# Single changes to a nanobody against ribonuclease VapC

The target was the bacterial ribonuclease VapC: MILIDTSAWVEFLRDTGSPACIRVDASLDGDIATCHPVRMEVLAGARSDRHLRRLRGLLARATTLDTLASDSEDAASLYRTCRQHGETVRKLIDCLIGAHAIRAGVPVLHADADFDVLARHTALTVDGR

The starting binder was this nanobody, with both chains numbered sequentially rather than by an antibody scheme: QVQLVESGGGLVQAGGSLRLSCAASGFSSILLMMGWYRQAPGKQRELVAAIFYGGDTEYADFVEGRFTISRGNAKNTVYLQMNSLSVEDTAVYYCATSRRLTDDVTPDYWGQGTQVTVSS

In silico complex, binder last:
Amino acid sequence: MILIDTSAWVEFLRDTGSPACIRVDASLDGDIATCHPVRMEVLAGARSDRHLRRLRGLLARATTLDTLASDSEDAASLYRTCRQHGETVRKLIDCLIGAHAIRAGVPVLHADADFDVLARHTALTVDGR
Amino acid sequence: QVQLVESGGGLVQAGGSLRLSCAASGFSSILLMMGWYRQAPGKQRELVAAIFYGGDTEYADFVEGRFTISRGNAKNTVYLQMNSLSVEDTAVYYCATSRRLTDDVTPDYWGQGTQVTVSS
């Protein structure tokens, strides 16, 4: 099972032909996960009620990882761990997504350097490596 | 070598029914939209119905509940059940697909079309 980050969904939805776009396409037949922070970011990008319904239908294909209270504290720890190694995750929400992935034991499929930073300094793993 | 193969067209009396089928082959990618368009002589091609990955559907206003689009069990297969047909439904019906989920979906690929003729 893989957790697909918002950045990879955006590559796929825009049909960019990037490595992340290709990996999302190949993964839709398999075991994919989402979490509430990713759902929030994807659905916030909807341009109309019709577009929103279509995005909901796409995300319904994924298993939703529930958010626990511990995820917020774990996300803060992930951020601080990276800072202690001299690197800054630009978006705290990526730390929260990373906390979900670590707790579930699943790799993250992404197109955002924040997850490369997280993978260098934490237990987070990335898909396609 | 992408192909869209339509079937199920033909001649039918007014008030009758037809079921159109479209199978897409040669695609390695997921098709996020499959749909039916039609063109009558002297008119522009127009959307009839579309179905999106995840099950959302869209129908043209002129359908008025008479047609139903659905996905088949086979990957990249779509059907159009057409009931209560009238002479105004006479047209060439085209299967079309897109790899995108946007409001203004323009099909990326088109079938060759299947003739539907409704006689009075």
């Amino acid at each position: 099972m893989i957790l697909i980050d918002t950045s990879a969904w955006v590559e796929f939805l825009r049909d960019t032909g990037s490595p992340a776009c290709i990996r999302v396409d190949a993964s839709l037949d398999g075991d994919i996960a989402t979490c509430h922070p990713v759902r929030m970011e994807v659905l916030a990008g909807a341009r109309s009620d019709r577009h929103l319904r279509r995005l909901r239908g796409l995300l319904a294909r994924a298993t939703t990882l529930d958010t626990l209270a511990s995820d917020s504290e774990d996300a803060a720890s992930l951020y601080r761990t990276c800072r202690q190694h001299g690197e800054t995750v630009r978006k705290l929400i990526d730390c929260l997504i990373g906390a979900h992935a670590i707790r579930a034991g699943v790799p993250v499929l992404h197109a955002d350097a924040d997850f490369d930073v997280l993978a260098r300094h934490t237990a987070l793993t990335v898909d396609g490596r | 070598q992408v192909q869209l193969v339509e079937s199920g067209g033909g001649l039918v009396q007014a008030g009758g029914s037809l079921r159109l089928s479209c199978a897409a082959s040669g695609f390695s990618s997921i098709l996020l939209m499959m749909g039916w368009y039609r063109q009558a002589p002297g008119k522009q091609r127009e959307l009839v119905a579309a179905i999106f990955y995840g099950g959302d559907t869209e129908y043209a206003d002129f359908v008025e509940g008479r047609f139903t689009i659905s996905r088949g069990n086979a990957k990249n297969t779509v059907y159009l059940q057409m009931n209560s047909l009238s002479v105004e439904d006479t047209a060439v019906y085209y299967c079309a697909t897109s790899r995108r989920l946007t409001d203004d979906v323009t099909p990326d690929y088109w079938g060759q079309g299947t003739q539907v003729t409704v006689s009075s």

Every structure and outcome here came from a computed view of the interface, and none was measured in a lab.

1. The first change was Phe52Gln in the binder's CDR2, where the phenylalanine lay against the target's Arg54. The predicted outcome for binding was a large decline. Glutamine still rested on Arg54, but the binder's Asp56 lost its salt bridge to that arginine. The ring may have helped position the arginine, although the contacts alone did not explain so large a fall.

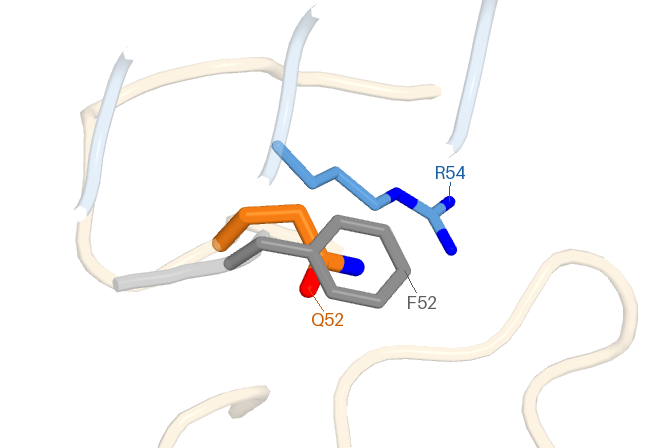
Phe52Gln beside the target's Arg54, with the old side chain in gray, the new one in orange and the target residue in blue. Each close-up shows one of several predicted models, with close polar atoms joined by dashes; the discussion ignores those that don't recur across predictions.

2. Next came Arg99Tyr in CDR3, replacing an arginine that formed a salt bridge with the target's Asp15. Introducing it lowered the predicted affinity. Tyrosine only grazed Asp15, while the binder's Asp103 picked up a backbone hydrogen bond to the target's Arg54. Arginine's guanidinium group probably suited the aspartate in a way that a phenol ring could not.

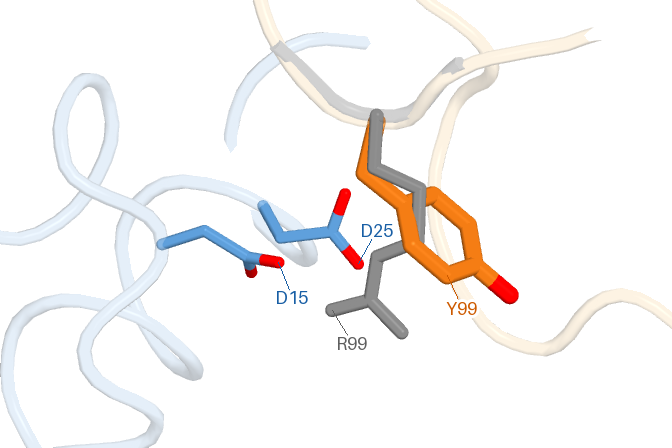
Arg99Tyr, shown with the target's Asp15 and Asp25.

3. Phe52Asp put a short acid in place of the CDR2 ring that leaned on the target's Arg54. Benchmarked against the working design, still the starting sequence, the variant ranked about equally for predicted binding. Aspartate stayed against Arg54, while the binder's Asp56 lost its hold there. Elsewhere, the binder's Met33, Tyr53 and Glu58 gained contacts with the target's Arg54, Asp29 and Arg50, respectively, which may have offset the loss. The change was not kept.

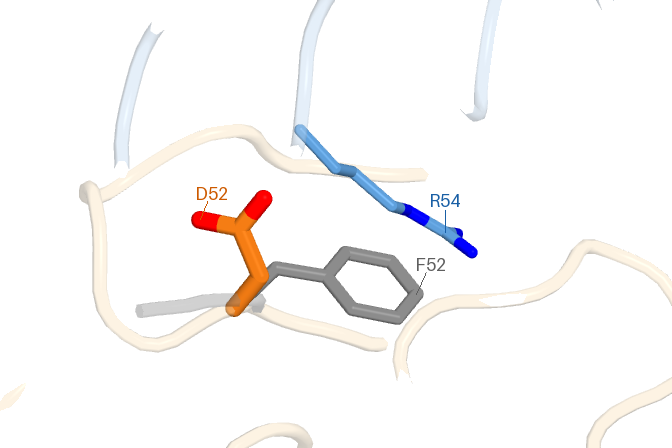
Phe52Asp next to the target's Arg54.

4. Ser28Thr added a methyl group to a CDR1 residue that had no lasting contact with the target. This variant was predicted to be a stronger binder than the working design, and it took over that role. Threonine only brushed the target's Asp25, so the contacts explained little. Its branched side chain might have steadied the loop.

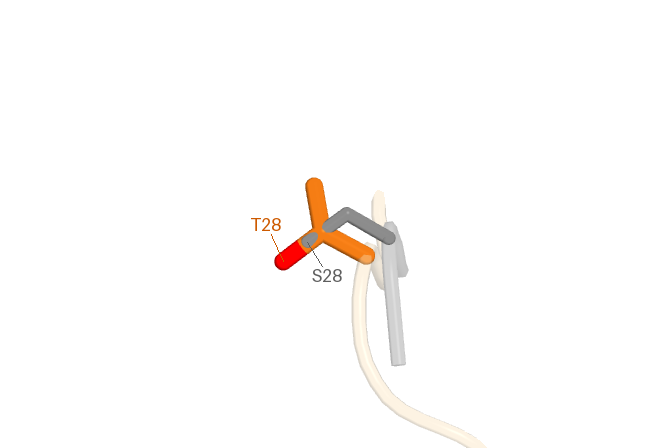
Ser28Thr, with no target residue near enough to be drawn.

5. Leu101Thr altered a CDR3 leucine that nestled against the target's Arg54 and Leu58 and made a backbone hydrogen bond to that arginine. Under this change, the modelled affinity moved sharply downward. Threonine kept the backbone bond and added a hydrogen bond to the target's His51, and the binder's Asp103 gained a salt bridge to the target's Arg50. The leucine's packing was gone, however, suggesting that polar gains could not replace nonpolar contact here.

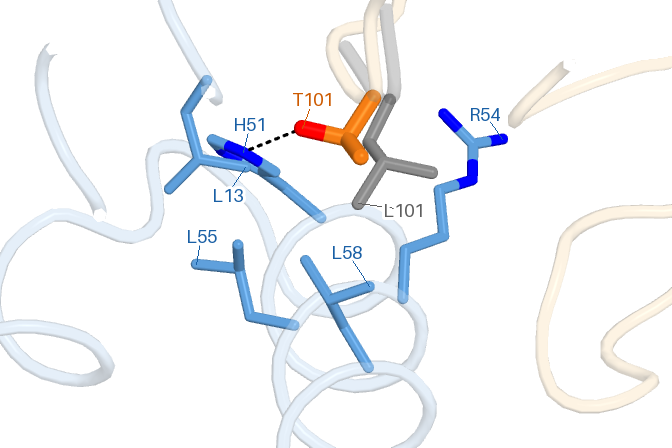
Leu101Thr among the target's Leu13, His51, Arg54, Leu55 and Leu58.

6. The neighboring CDR3 residue was changed by Thr102Leu, removing a threonine in light contact with the target's His51 and Arg54. The computed outcome for binding was a decline. Leucine made a backbone hydrogen bond to Arg54, and the binder's Arg100 and Leu101 settled against the target's Asp15 and Leu13, respectively. These apparent gains left the decline unexplained.

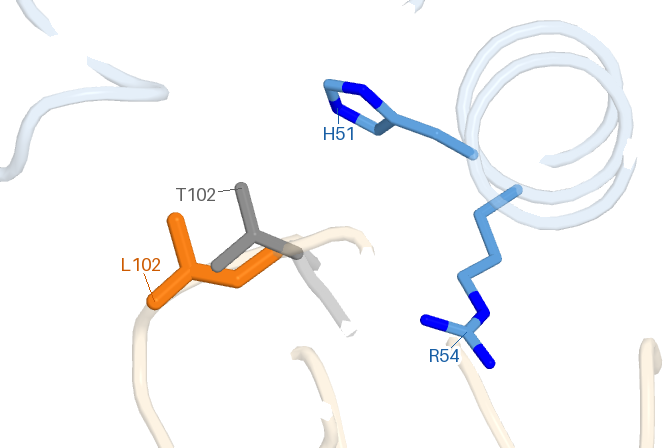
Thr102Leu beside the target's His51 and Arg54.

7. Gly54Arg placed a long, charged side chain in the binder's CDR2, where glycine had just skimmed the target's Gly57. Introducing it greatly lowered the predicted affinity. The new arginine pressed against Gly57, but the binder's Tyr53 lost a hydrogen bond to the target's Arg61, and the binder's Asp56 lost its salt bridge to the target's Arg53. Extra bulk and positive charge probably sat badly against this arginine-rich helix.

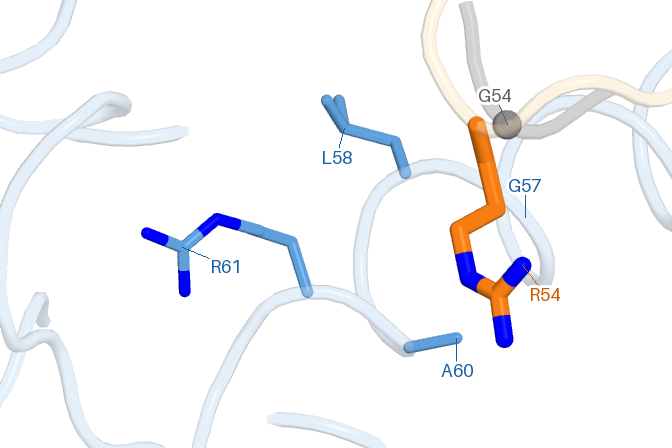
The binder's Gly54Arg facing the target's Gly57, Leu58, Ala60 and Arg61.

8. Ser98Thr changed a CDR3 serine that made no consistent contact with the target. Set against the working design, the variant ranked far lower for predicted binding. Threonine did not engage the target either, and the binder's Arg99 gained a salt bridge to the target's Asp25. The contacts offered no explanation, though branching near the base of the loop might have disturbed its shape.

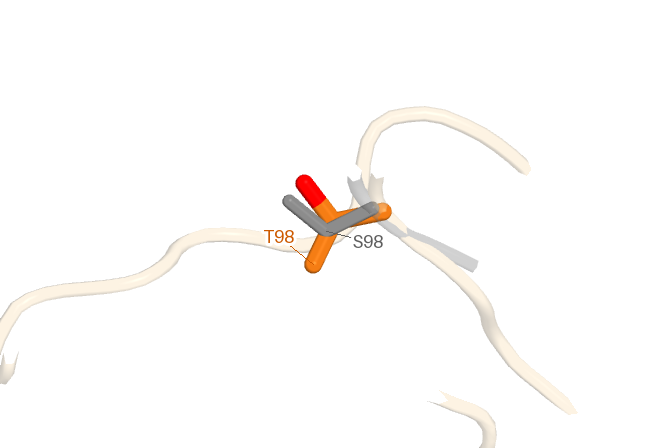
Ser98Thr, with no target residue close enough to appear.

9. Arg100Lys exchanged one positive side chain for another in CDR3, where the arginine made glancing contact with the target's Leu13. In predicted binding, the variant was much the same as the working design and was not carried forward. Lysine had no persistent target contact, while the binder's Arg99 and Asp103 gained salt bridges to the target's Asp25 and Arg50, respectively. The touch on Leu13 seemed to matter little.

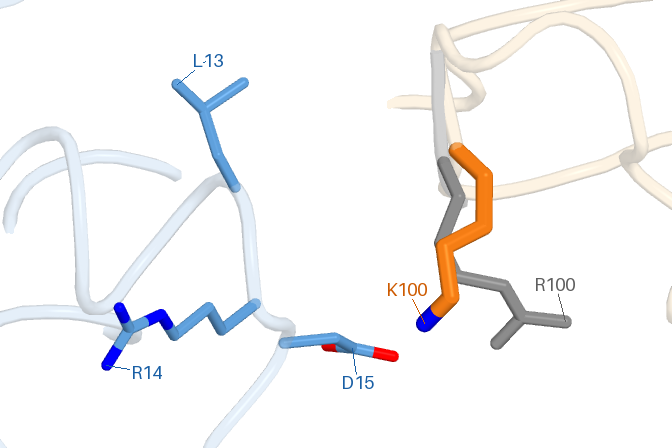
Arg100Lys near the target's Leu13, Arg14 and Asp15.

10. Val105Ile enlarged a CDR3 valine that had no regular contact with the target. Under this change, the predicted affinity moved upward, and the working design became Ser28Thr/Val105Ile. Isoleucine just reached the target's Arg54, and the binder's Thr102 came to rest on the target's His51. The salt bridges gained in step 9 also appeared, but they had brought no benefit there. A better-seated CDR3 was therefore a more plausible reason.

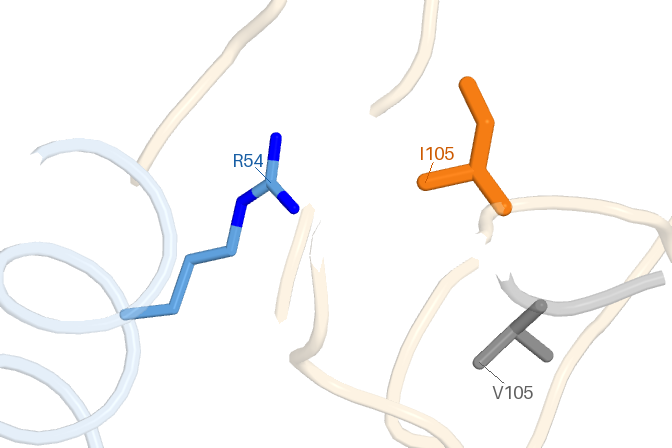
Val105Ile with the target's Arg54.

11. The next change was Ser29Arg in CDR1, where the serine was hydrogen-bonded to the target's Asp25. The predicted outcome for binding was an improvement, and the change joined the working design. Arginine formed salt bridges with the target's Asp15 and Asp25 and lay along its Ile22 and Asp25, while the binder's Arg99 gave up its bridge to Asp25. A long, positive side chain could apparently span an acidic patch that serine had met only at one edge.

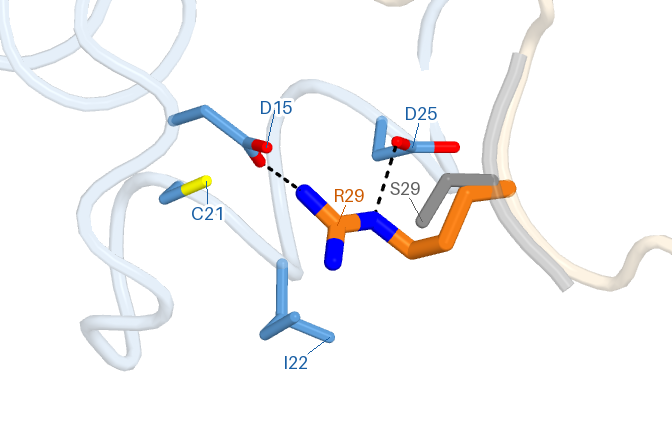
Ser29Arg among the target's Asp15, Cys21, Ile22 and Asp25.

12. Phe52Glu returned to the CDR2 ring resting on the target's Arg54. Introducing glutamate lowered the expected affinity. It kept that contact and added a salt bridge to Arg54, but the binder shifted on the target. Although new contacts formed elsewhere, the binder's Tyr53 left the target's Leu58, and the binder's Asp56 lost its bridge to the target's Arg53 and its packing against Arg54. The rearrangement may have cost more than the new charge pair supplied.

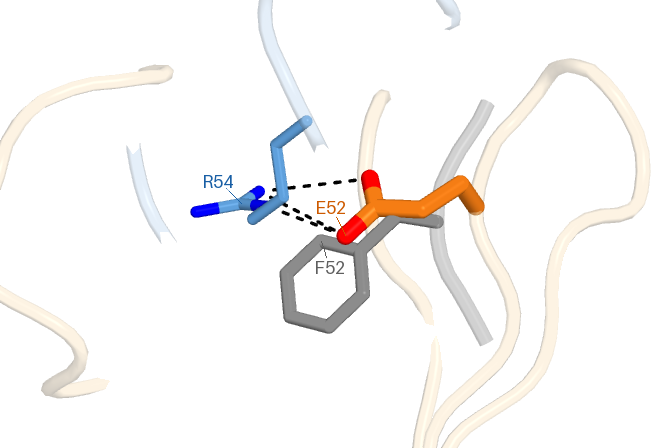
Phe52Glu alongside the target's Arg54.

13. Leu32Glu put an acid in CDR1 where leucine had sat against the target's Phe12. Compared with the working design, the variant ranked far lower for computed binding. Glutamate paired instead with the target's Arg61, and the binder moved. Its Arg29 lost the target's Asp15 and approached the like-charged Arg61, while its Ile30 let go of the target's Asp25. Trading a hydrophobic contact for a charge seemed to pull CDR1 out of place.

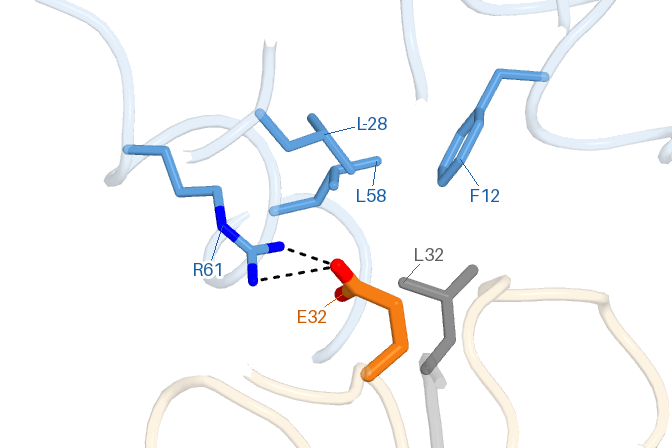
Leu32Glu with the target's Phe12, Leu28, Leu58 and Arg61.

14. Arg99Lys replaced the CDR3 arginine that was paired with the target's Asp15. This variant was predicted to be a much weaker binder than the working design. Lysine kept the salt bridge and lay against Asp15, but surrounding contacts were reshuffled. Alongside gains at the target's Phe12 and Leu13, the binder's Ile30 and Thr102 lost packing, and its Leu101 lost the backbone bond to the target's Arg54. Together with step 2, this suggested a need for arginine's particular shape, without explaining why lysine fell further than tyrosine.

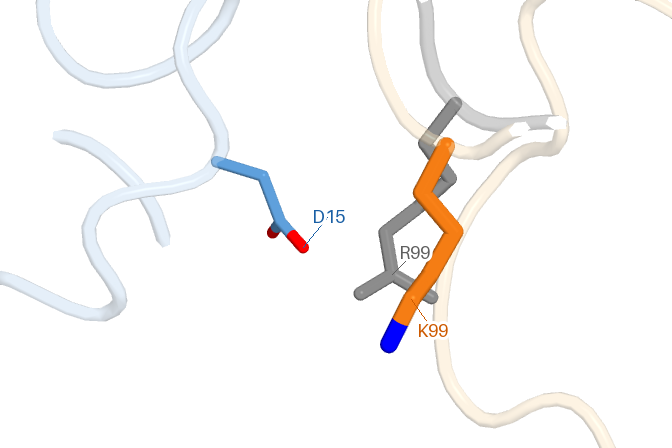
Arg99Lys beside the target's Asp15.

15. Leu32Phe brought an aromatic ring to the CDR1 site where leucine met the target's Phe12. Under this change, the modelled affinity moved steeply downward. The ring touched the target's Phe12, Leu13 and Leu58, yet the binder's Ile30 lost packing against the target's Asp25, and the binder's Asp56 and Leu101 loosened their hold on the target's Arg54. The larger residue probably crowded its neighbors, so size seemed to matter here as well as hydrophobicity.

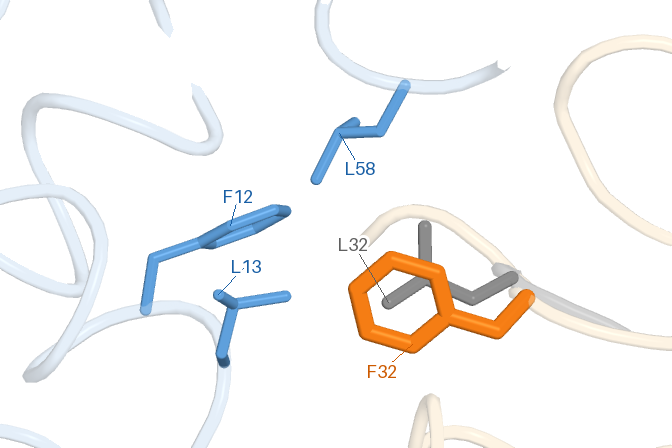
Leu32Phe among the target's Phe12, Leu13 and Leu58.

16. Ile30His changed a CDR1 isoleucine that lay against the target's Asp25 and Leu28, with a backbone hydrogen bond to the aspartate. The predicted outcome for binding was a decline. Histidine kept the backbone bond and the Leu28 contact, and added hydrogen bonds to the target's Asp25 and Asp29. However, the binder's Asp56 lost its contacts with the target's Arg54, and the binder's Leu101 lost its backbone bond there. Those losses may have outweighed the gains.

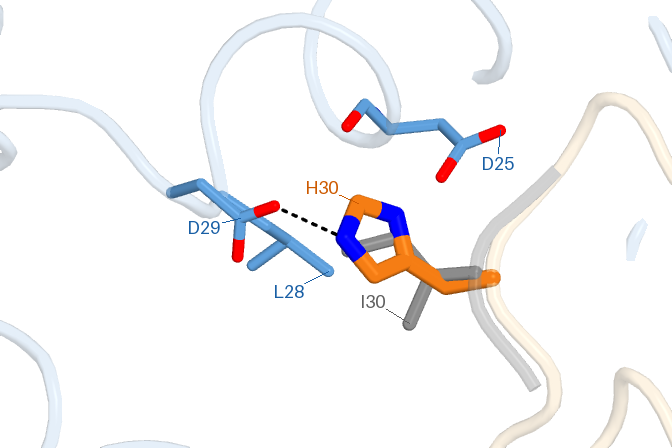
Ile30His near the target's Asp25, Leu28 and Asp29.

17. Asp103Glu lengthened a CDR3 acid that made a hydrogen bond to the target's Ser48 and a salt bridge to its Arg54. Introducing the extra methylene lowered the predicted affinity. Glutamate made only faint contact with the target's Arg47, Ser48, His51 and Arg54, and the binder's Leu101 and Thr102 lost contacts too. The longer side chain probably carried its charge past the spot where aspartate had fitted.

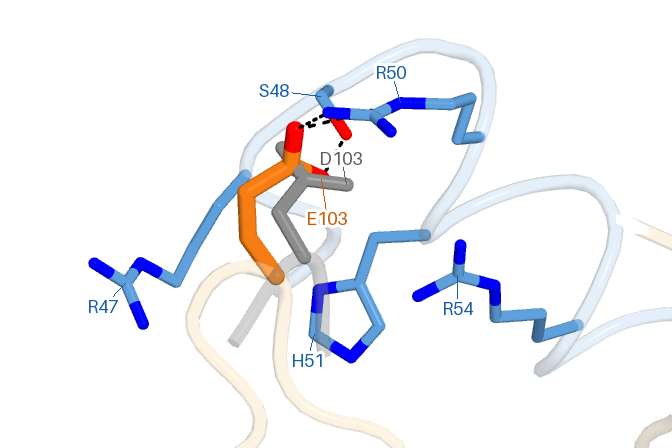
Asp103Glu with the target's Arg47, Ser48, Arg50, His51 and Arg54.

18. Leu101Phe replaced the CDR3 leucine tucked against the target's Arg54 and Leu58. Benchmarked against the working design, the variant ranked lower for predicted binding. Phenylalanine retained that packing and the backbone bond to Arg54, and the binder's Arg99 regained its bridge to the target's Asp25. The contacts did not account for the decline, though a rigid ring may have fitted less comfortably than leucine.

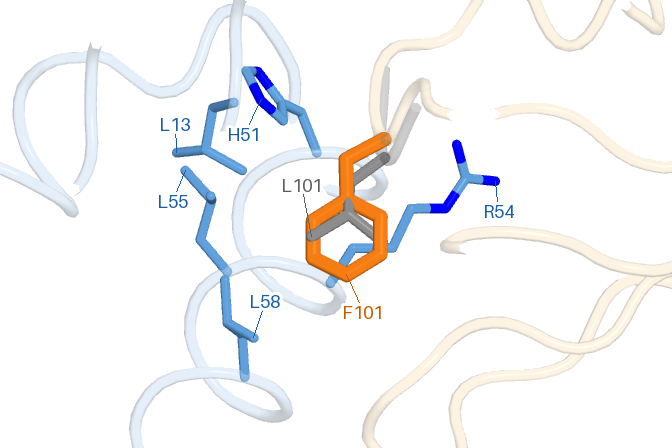
Leu101Phe among the target's Leu13, His51, Arg54, Leu55 and Leu58.

The best design overall was Ser28Thr/Ser29Arg/Val105Ile, which ranked far above the start for predicted binding and had a confidently modelled interface.

Its sequence was: QVQLVESGGGLVQAGGSLRLSCAASGFTRILLMMGWYRQAPGKQRELVAAIFYGGDTEYADFVEGRFTISRGNAKNTVYLQMNSLSVEDTAVYYCATSRRLTDDITPDYWGQGTQVTVSS

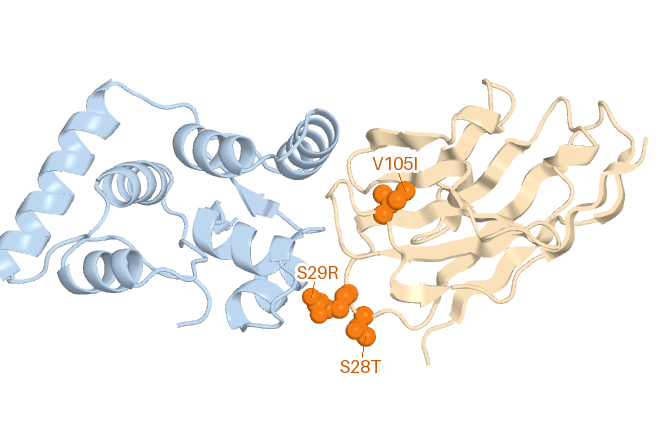
The whole final complex, with the target in pale blue, the binder in pale orange and the side chains that differ from the start as orange spheres.

So what did this target want from a binder? The predictions favored complementary charge on either side of a hydrophobic center. On the acidic side, the binder's Arg29 spanned the target's Asp15 and Asp25, the binder's Arg99 also held Asp15, and its framework Lys75 paired with the target's Asp29. On the basic side, the binder's Asp56, Glu58 and Asp103 gathered around the target's Arg54, also reaching the target's Arg53, Arg50 and Ser48, respectively.

Between those regions, the predictions favored medium-sized aliphatic side chains, with the binder's Ile30, Leu32 and Leu101 meeting the target's Leu28, Phe12 and Leu58. The binder's aromatic Phe52 and Tyr53 completed the packing, and only aspartate proved an even trade for Phe52. At the margins, slightly larger branched residues were favored at binder positions 28 and 105, while the binder's small Gly54, Ser98 and Thr102 each fared better than the larger replacement tried.

The predictions argued against polar or aromatic replacements at the aliphatic positions, and against assuming that lysine could stand in for the binder's Arg99, or glutamate for its Asp103. New contacts alone were a poor guide. The favored changes added to the edge of the interface while leaving its central packing and the network around the target's Arg54 intact.